# Mutational analysis of a nanobody against a YopX family protein

The target was a YopX family protein from *Campylobacter concisus*.

Target sequence: MRPLKYRAYIKEYDKIIDVDRLGLNWDGSVQEIIVSEKELEGKDEWTDFQAGQFVLMELTNYLDDNENEIYSGQIIECGVKDNVKVFQGFKAVVVWGNTYKTYGIEHPTEGFCPLWHLCGFKIIGSIYQDKELLNG

Starting nanobody, numbered sequentially: QVQLVESGGGMVQPGGSLRLSCAASGFTFSDYFMSWVRRAPGKGPEWVSYIYVDLDVEIYADSVKGRFTISRDNAKNTLYLQMNSLKPEDTALYYCARREDTDEDDRLYWGQGTQVTVSS

Co-folded model of the target and the binder:
């Protein structure tokens, strides 16, 4: 069974933090997260955020070159797999692909590419804090 | 049936501006990543700009940063490219593009293009 893990971008704090607990609505949407205040204010306490105050980042099945877990909304620099060199060095946001039902990246001429098609990923930032990297 | 129709091209002097439009039909426009690609005379295709579906993200090639602005209007199923401070090297046939999100021999859906000519 694959672990279900989330991080969240907290708008008020401009920070990305680990999510300790999720509160779901009956339809499966996330209403609430609980996070450690240690990451927010250095306090050993817990606080909650409601829908609209955060953006969830879901664990993918993939690791970057340094064995760091890749989450949705992160910006990666792509490598090559099976001689698909058009993606080498390409920077993109990790997003959900509706047709493949998996995480991948969008390329302007090649379209959506699932992460399993690529290798050699490096996490270089997130869309929430480092958007300018996509235009670098 | 997917259709993309580019318009708004023309002849303009260096330093001028043009706004390109791409009218989309035959698919749920708001669900798709969209891009502008150009082909200069005697050259292969060059991507210009692209815009993500649900992220507020617009990406530009280095050669057009600060001069071009991509946008979309999901209510009108229309993609736009505002081109300012145009240069002779921007002369090209400009295409609006959408990719099928599949693992097959992928098809990039293109319009017929709109010609932009920048000359004195």
């Amino acid at each position: 069974m694959r672990p279900l893990k989330y991080r969240a971008y907290i708008k008020e704090y401009d920070k990305i933090i680990d999510v300790d607990r999720l509160g779901l609505n009956w339809d499966g949407s996330v209403q609430e997260i609980i996070v450690s205040e240690k990451e927010l204010e250095g306090k050993d306490e817990w606080t909650d955020f409601q829908a609209g105050q955060f953006v969830l980042m879901e664990l993918t099945n993939y690791l970057d070159d340094n064995e760091n877990e890749i989450y949705s909304g992160q910006i990666i620099e792509c490598g090559v797999k099976d001689n698909v060199k058009v993606f080498q060095g390409f920077k993109a946001v990790v997003v959900w692909g509706n047709t493949y039902k998996t995480y991948g990246i969008e390329h302007p001429t090649e379209g959506f590419c699932p992460l399993w098609h690529l290798c050699g990923f490096k996490i270089i930032g997130s869309i929430y804090q480092d958007k300018e990297l996509l235009n670098g | 049936q997917v259709q993309l129709v580019e318009s708004g091209g023309g002849m303009v002097q260096p330093g001028g501006s043009l706004r390109l439009s791409c009218a989309a039909s035959g698919f749920t426009f708001s669900d798709y990543f969209m891009s502008w690609v150009r082909r200069a005379p005697g050259k292969g295709p060059e991507w210009v700009s692209y815009i993500y579906v649900d992220l507020d993200v617009e990406i530009y090639a280095d050669s057009v940063k600060g001069r071009f602005t991509i946008s979309r209007d999901n209510a009108k199923n229309t993609l736009y490219l505002q081109m300012n401070s145009l240069k002779p090297e921007d002369t090209a046939l400009y295409y609006c593009a959408r990719r099928e999100d599949t693992d097959e021999d992928d098809r990039l859906y293109w319009g017929q293009g709109t010609q932009v000519t920048v000359s004195s």

All structures and binding outcomes were computed predictions, not measurements.

## Step 1. V53L+T102D+L108D

In the binder's CDR3, the Thr102 backbone hydrogen-bonded to target Tyr100 and Leu108 rested against target Thr109; Val53 in CDR2 had no stable partner. V53L+T102D+L108D was predicted to leave binding about unchanged, so the starting design remained the baseline. Asp102 bonded to Tyr100 while Asp108 lost the Thr109 contact, which was perhaps dispensable or compensated.

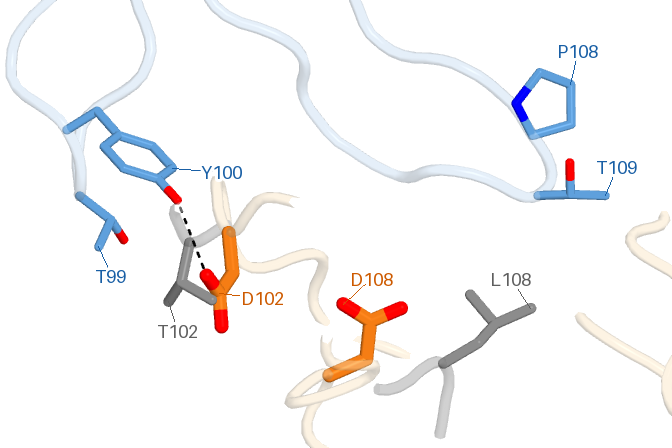
T102D and L108D near target Tyr100 and Thr109, with old side chains gray, new ones orange and target residues blue. In every panel, a dashed line is a polar contact in that particular model; the text goes by what most predictions agree on, which may be fewer bonds.

## Step 2. D54R+D101E+T102D

Binder Asp101, in CDR3, bonded to the backbone of target Asn98 and Thr99, and Thr102 to target Tyr100; Asp54 in CDR2 made no lasting contact. Against the baseline, predicted binding was roughly a tie, and the mutations were dropped. The variant could not be placed reliably, leaving the tie unexplained.

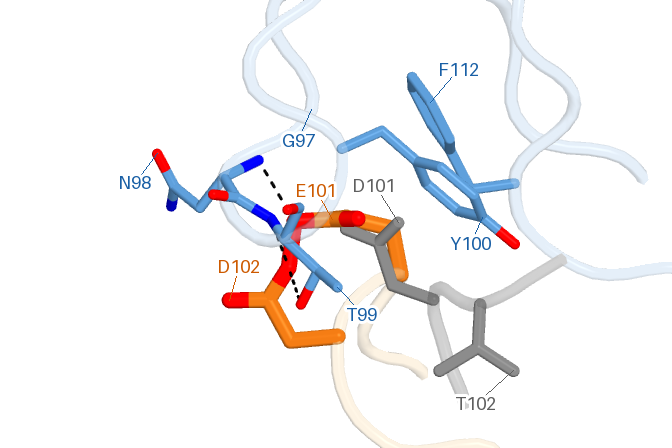
D101E and T102D beside target Asn98, Thr99 and Tyr100.

## Step 3. F33N+I59L+R99K

Phe33 (CDR1) touched target Glu106, Ile59 (CDR2) touched target Leu134, and Arg99 (CDR3) bonded to the target's Thr109 backbone. Upon mutation, the complex was predicted to form less readily. Its geometry was uncertain, but losing the aromatic ring or arginine's branched hydrogen-bond donor may have mattered.

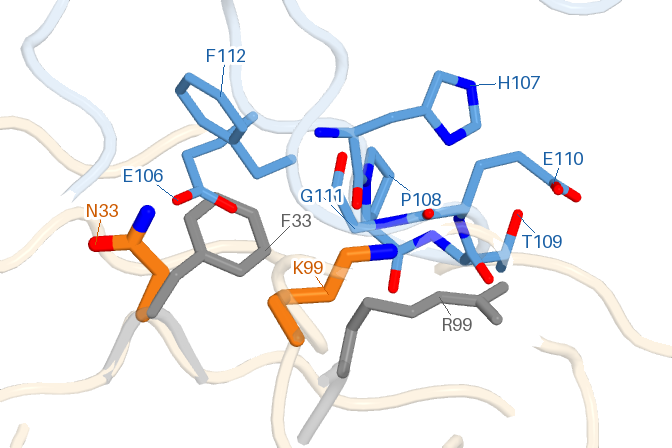
R99K and F33N, overlaid on the baseline pose, near target Glu106 and Thr109.

## Step 4. R99E+D101E+D103S

Binder Arg99 lay against target Glu110 and Gly111, while Asp101 and Asp103 both met target Tyr100. By the model's reckoning, the variant was a weaker binder than the baseline. No dependable pose emerged, though a glutamate near target Glu110 could have been repelled.

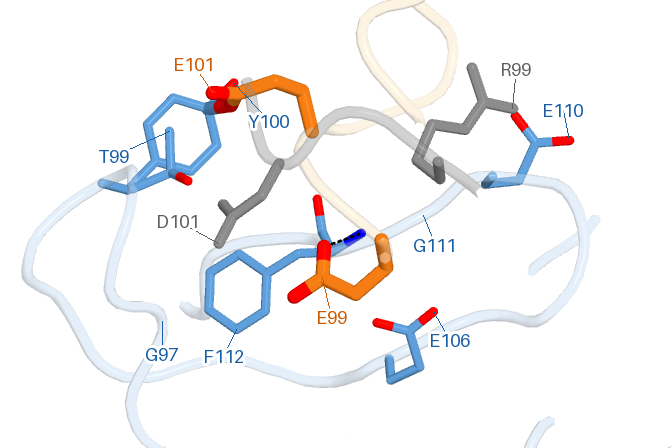
D101E and R99E near target Tyr100, Glu106 and Glu110.

## Step 5. Y52R+D56Q+D101L

In CDR2, Tyr52 covered target Val93, Val95 and Glu106, and the Asp56 backbone bonded to target Lys131; Asp101 held the target's Asn98–Thr99 backbone. The predicted call was reduced binding. The arrangement was unresolved, but a leucine side chain cannot reproduce aspartate's hydrogen bonds, one possible cost.

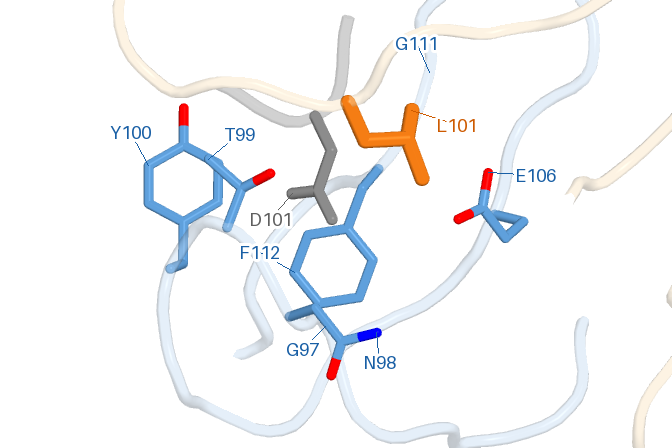
D101L beside target Asn98, Thr99 and Phe112.

## Step 6. F33R+E58Q+I59F

Binder Phe33 and Ile59 contacted target Glu106 and Leu134, respectively, and the Glu58 backbone in CDR2 bonded to target Asn135. The predicted advantage in binding went to the baseline. Although no pose was trustworthy, a positive charge near Glu106 apparently could not offset the combined changes in shape.

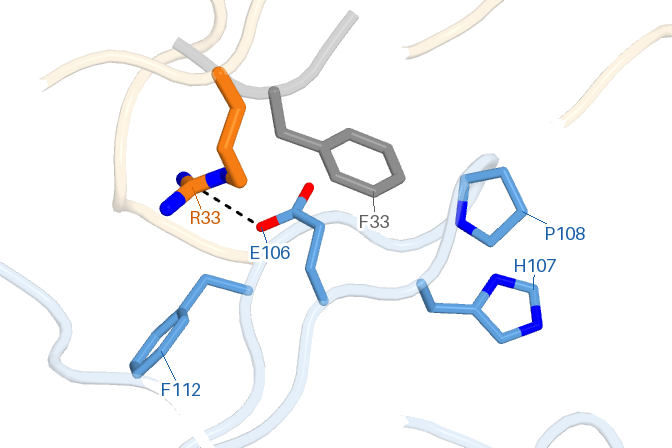
F33R near target Glu106, His107 and Pro108.

## Step 7. F33Q+R99S+D106I

Binder Phe33 met target Glu106, Arg99 spanned target Thr109 to Gly111, and Asp106 in CDR3 grazed target Glu110. With these mutations, the modelled complex formed less readily. Its structure was unsettled; glutamine and serine plausibly offered less surface than the residues they replaced.

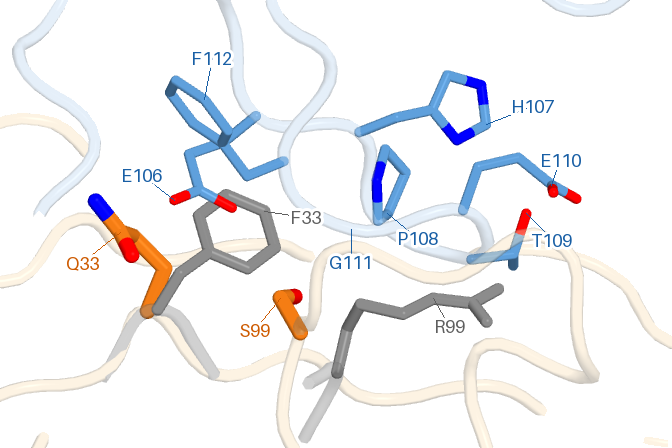
R99S and F33Q, overlaid on the baseline pose, near target Glu106, Thr109 and Glu110.

## Step 8. D54K+E100D+D105V

Neither Asp54 in CDR2 nor Glu100 and Asp105 in CDR3 touched the target consistently. The model rated this variant a stronger binder, and it became the baseline. The new residues also lacked stable contacts, but binder Arg99 gained a salt bridge to target Glu106, and binder Leu55 traded target Val93 for Ile127. The effect was probably indirect, through loop shape or reduced negative charge, and no single mutation could be credited.

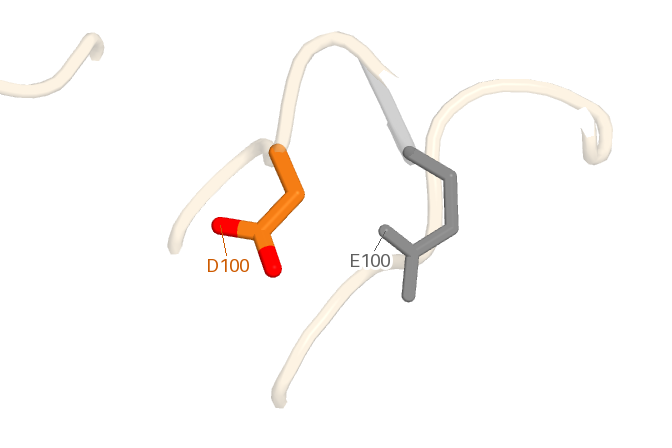
E100D, with no target residue close enough to draw.

## Step 9. F33Y+D101Y+D106Q

Binder Phe33 now touched target Val95 and Glu106, Asp101 bonded to target Asn98 and Thr99, and Asp106 to the target's Gly111–Phe112 backbone. The mutations were predicted to reduce binding sharply. No reliable structure resulted, but a bulky tyrosine at 101 may have disrupted the CDR3 hydrogen bonds.

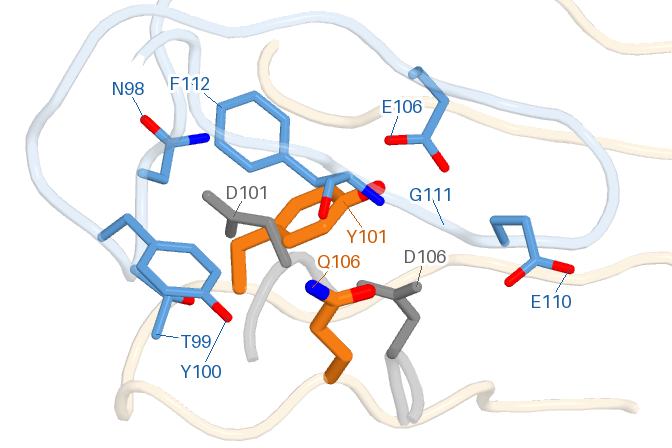
D101Y and D106Q, overlaid on the baseline pose, near target Asn98, Thr99 and Gly111.

## Step 10. Y52F+T102D+V105R

Binder Tyr52 leaned on target Val95 and Thr102 on target Thr99, while Val105 had no regular partner. In predicted binding, the baseline held a large advantage. Without a credible pose, the loss could not be traced to any one mutation.

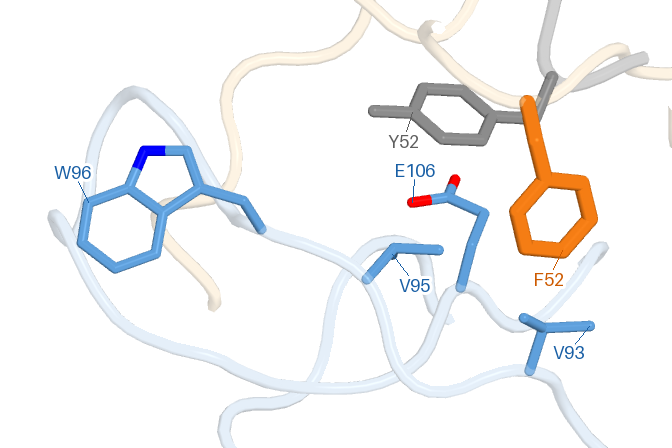
Y52F near target Val93, Val95 and Glu106.

## Step 11. D56I+I59N+D101G

Binder Asp56 bonded through its backbone to target Lys131, Ile59 met target Leu134, and Asp101 bonded to target Asn98 and Thr99. Upon mutation, the complex was expected to form far less readily. Placement was uncertain, but removing a hydrophobic contact and a polar anchor together was a plausible cause.

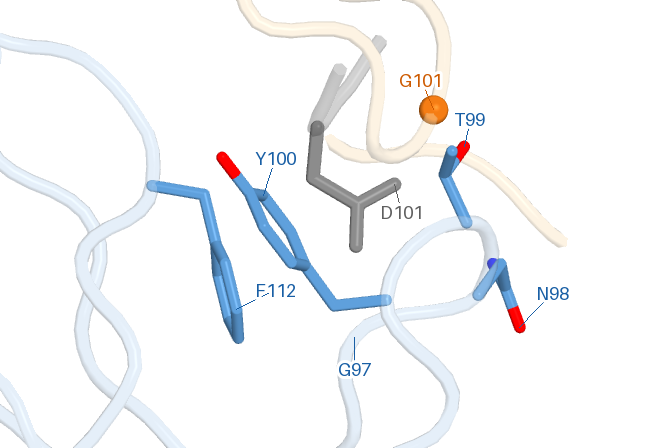
D101G, overlaid on the baseline pose, beside target Asn98 and Thr99.

## Step 12. S30D+Y32D+Y52F

Ser30 and Tyr32 in CDR1 had no persistent contacts, and binder Tyr52 touched target Val95. By the model's reckoning, this variant was a far stronger binder, and it became the baseline. The pose shifted: Phe52 met target Val95 and Glu106, binder Phe33 gained target His107 and Pro108, and binder Ser35 also reached Pro108. CDR2 released target Ile127.

Losing the hydroxyl may have let the binder settle differently. However, Y52F had also appeared in the unfavorable step 10, and the new aspartates, despite lacking stable contacts, could have contributed.

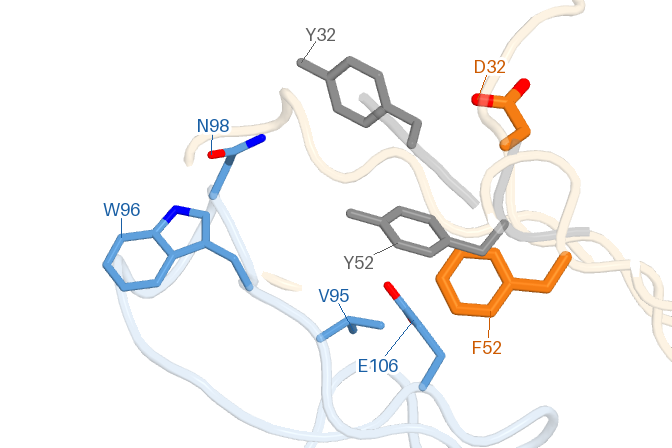
Y52F and Y32D with target Val95, Asn98 and Glu106.

## Step 13. D56E+V57Q+R99Y

Binder Asp56 and Val57 contacted target Lys131, while Arg99 bonded to target Thr99 and paired with target Glu106. The predicted call was greatly reduced binding. In a shifted pose, Glu56 formed a salt bridge with target Lys11 and Gln57 bonded to Lys131. These gains seemingly did not repay the loss of the Glu106 salt bridge, which neutral Tyr99 could not form, and of the CDR1 contacts with target Pro108.

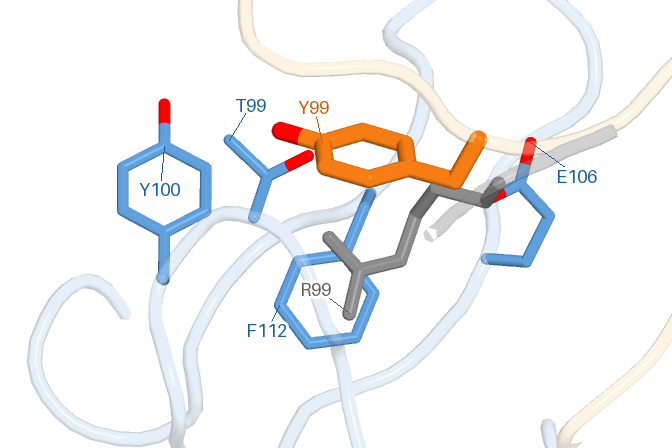
R99Y near target Thr99, Glu106 and Phe112, with the old binder overlaid on the new pose.

## Step 14. S35L+D56Y+D106V

Binder Ser35 touched target Pro108, the Asp56 backbone bonded to target Lys131, and Asp106 lay against target Tyr100. The computed binding comparison strongly favored the baseline. Leu35 and Tyr56 preserved their contacts, but Val106 only brushed target Thr109 to Gly111. Binder Phe33, Val37 and Tyr50 lost target His107, Thr109 and Phe90, respectively, so the larger leucine may have wedged the surfaces apart.

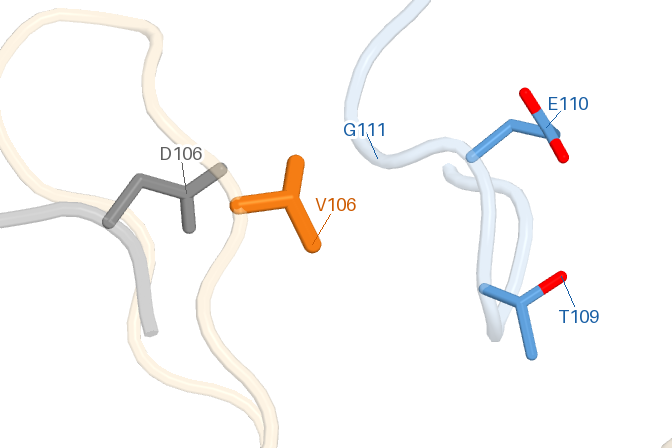
D106V near target Thr109, Glu110 and Gly111, with the old binder overlaid on the new pose.

## Step 15. F29S+F52Y+V105D

Binder Phe52 contacted target Val95 and Glu106, Val105 skimmed target Thr99, and Phe29 in CDR1 had no consistent partner. After mutation, the modelled complex formed less readily. Tyr52 kept Glu106 but lost Val95, Asp105 remained peripheral, and binder Arg99 lost its bond to Thr99. This was consistent with a preference for phenylalanine at 52 in this background, although the restored charge or an altered CDR1 could also explain it.

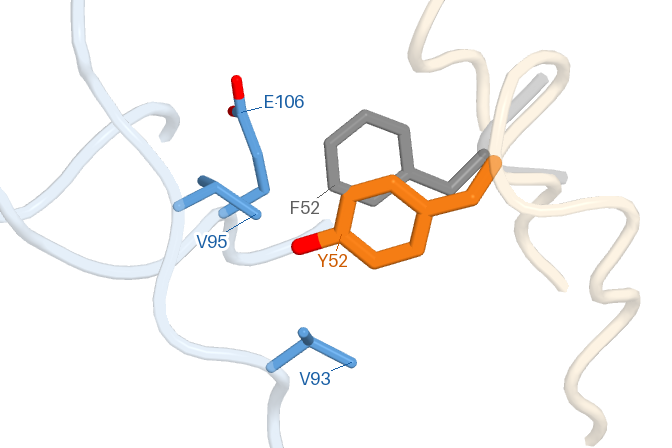
F52Y near target Val93, Val95 and Glu106.

## Step 16. R99F+D101H+D106Y

Binder Arg99 paired with target Glu106, Asp101 engaged target Gly97 to Thr99, and Asp106 touched target Tyr100. The model judged the variant a far weaker binder. Phe99 lay against target Pro108, Thr109 and Gly111, His101 bonded to Glu106, and the Tyr106 backbone bonded to Thr99. These contacts apparently could not replace the salt bridge and the bonds to target Asn98.

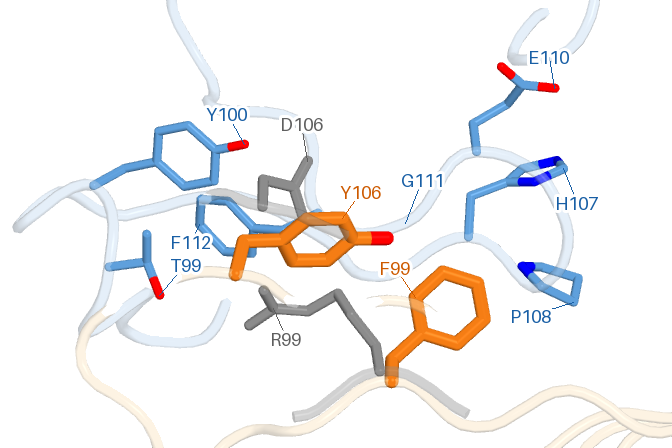
R99F and D106Y near target Thr99, Pro108 and Gly111.

## Step 17. F33R+D56W+I59F

Binder Phe33 covered target Glu106 to Pro108, the Asp56 backbone bonded to target Lys131, and Ile59 met target Leu134 and Asn135. The mutations were predicted to weaken binding greatly. No pose was convincing, but the result echoed step 6, suggesting that F33R, I59F or both fitted poorly.

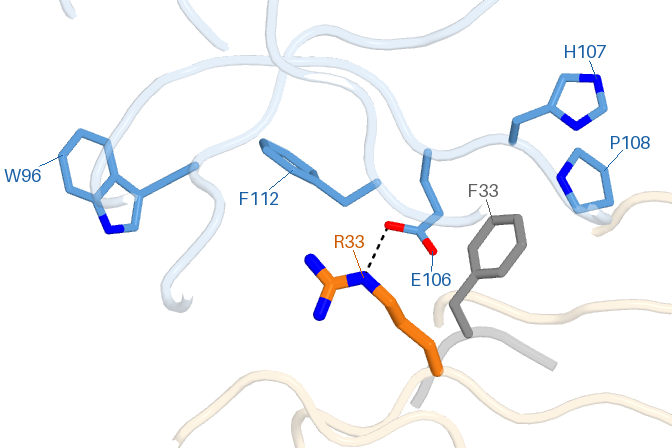
F33R beside target Glu106, His107 and Pro108.

## What the predictions favor

The best design came from step 12 and carried S30D+Y32D+Y52F+D54K+E100D+D105V. It was predicted to bind far better than the starting nanobody, with a confidently modelled interface.

Final sequence: QVQLVESGGGMVQPGGSLRLSCAASGFTFDDDFMSWVRRAPGKGPEWVSYIFVKLDVEIYADSVKGRFTISRDNAKNTLYLQMNSLKPEDTALYYCARRDDTDEVDRLYWGQGTQVTVSS

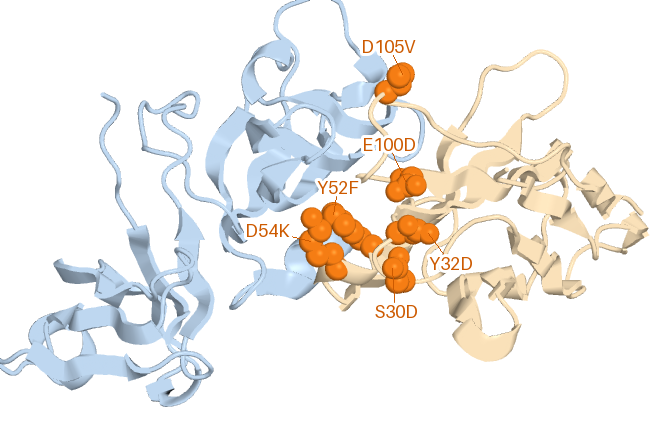
The final complex, with the target pale blue, the binder pale orange and side chains differing from the start as orange spheres.

Because mutations always came in groups, preferences at single positions remain inferences. The predictions favored aromatic packing around target Val95 and Glu106 to Pro108, supplied by binder Phe33 and Phe52, with a small Ser35 alongside. Binder Trp47 and Tyr50, never varied, covered target Phe90 and Pro108.

In CDR3, they favored a long, positive Arg99 to pair with target Glu106 and a hydrogen-bonding Asp101 against target Asn98 and Thr99, although glutamate at 101 appeared in one tie. Along target Lys131 to Asn135, the binder used backbone bonds from positions 56, 58 and 60, together with the aliphatic Ile59.

The changes to avoid were replacing binder Phe33, Ile59 or Arg99, removing the acid at 101, and possibly enlarging position 35, since every variant with one of these was predicted to bind less well. Both gains preserved these residues and mostly altered loop positions outside direct contact.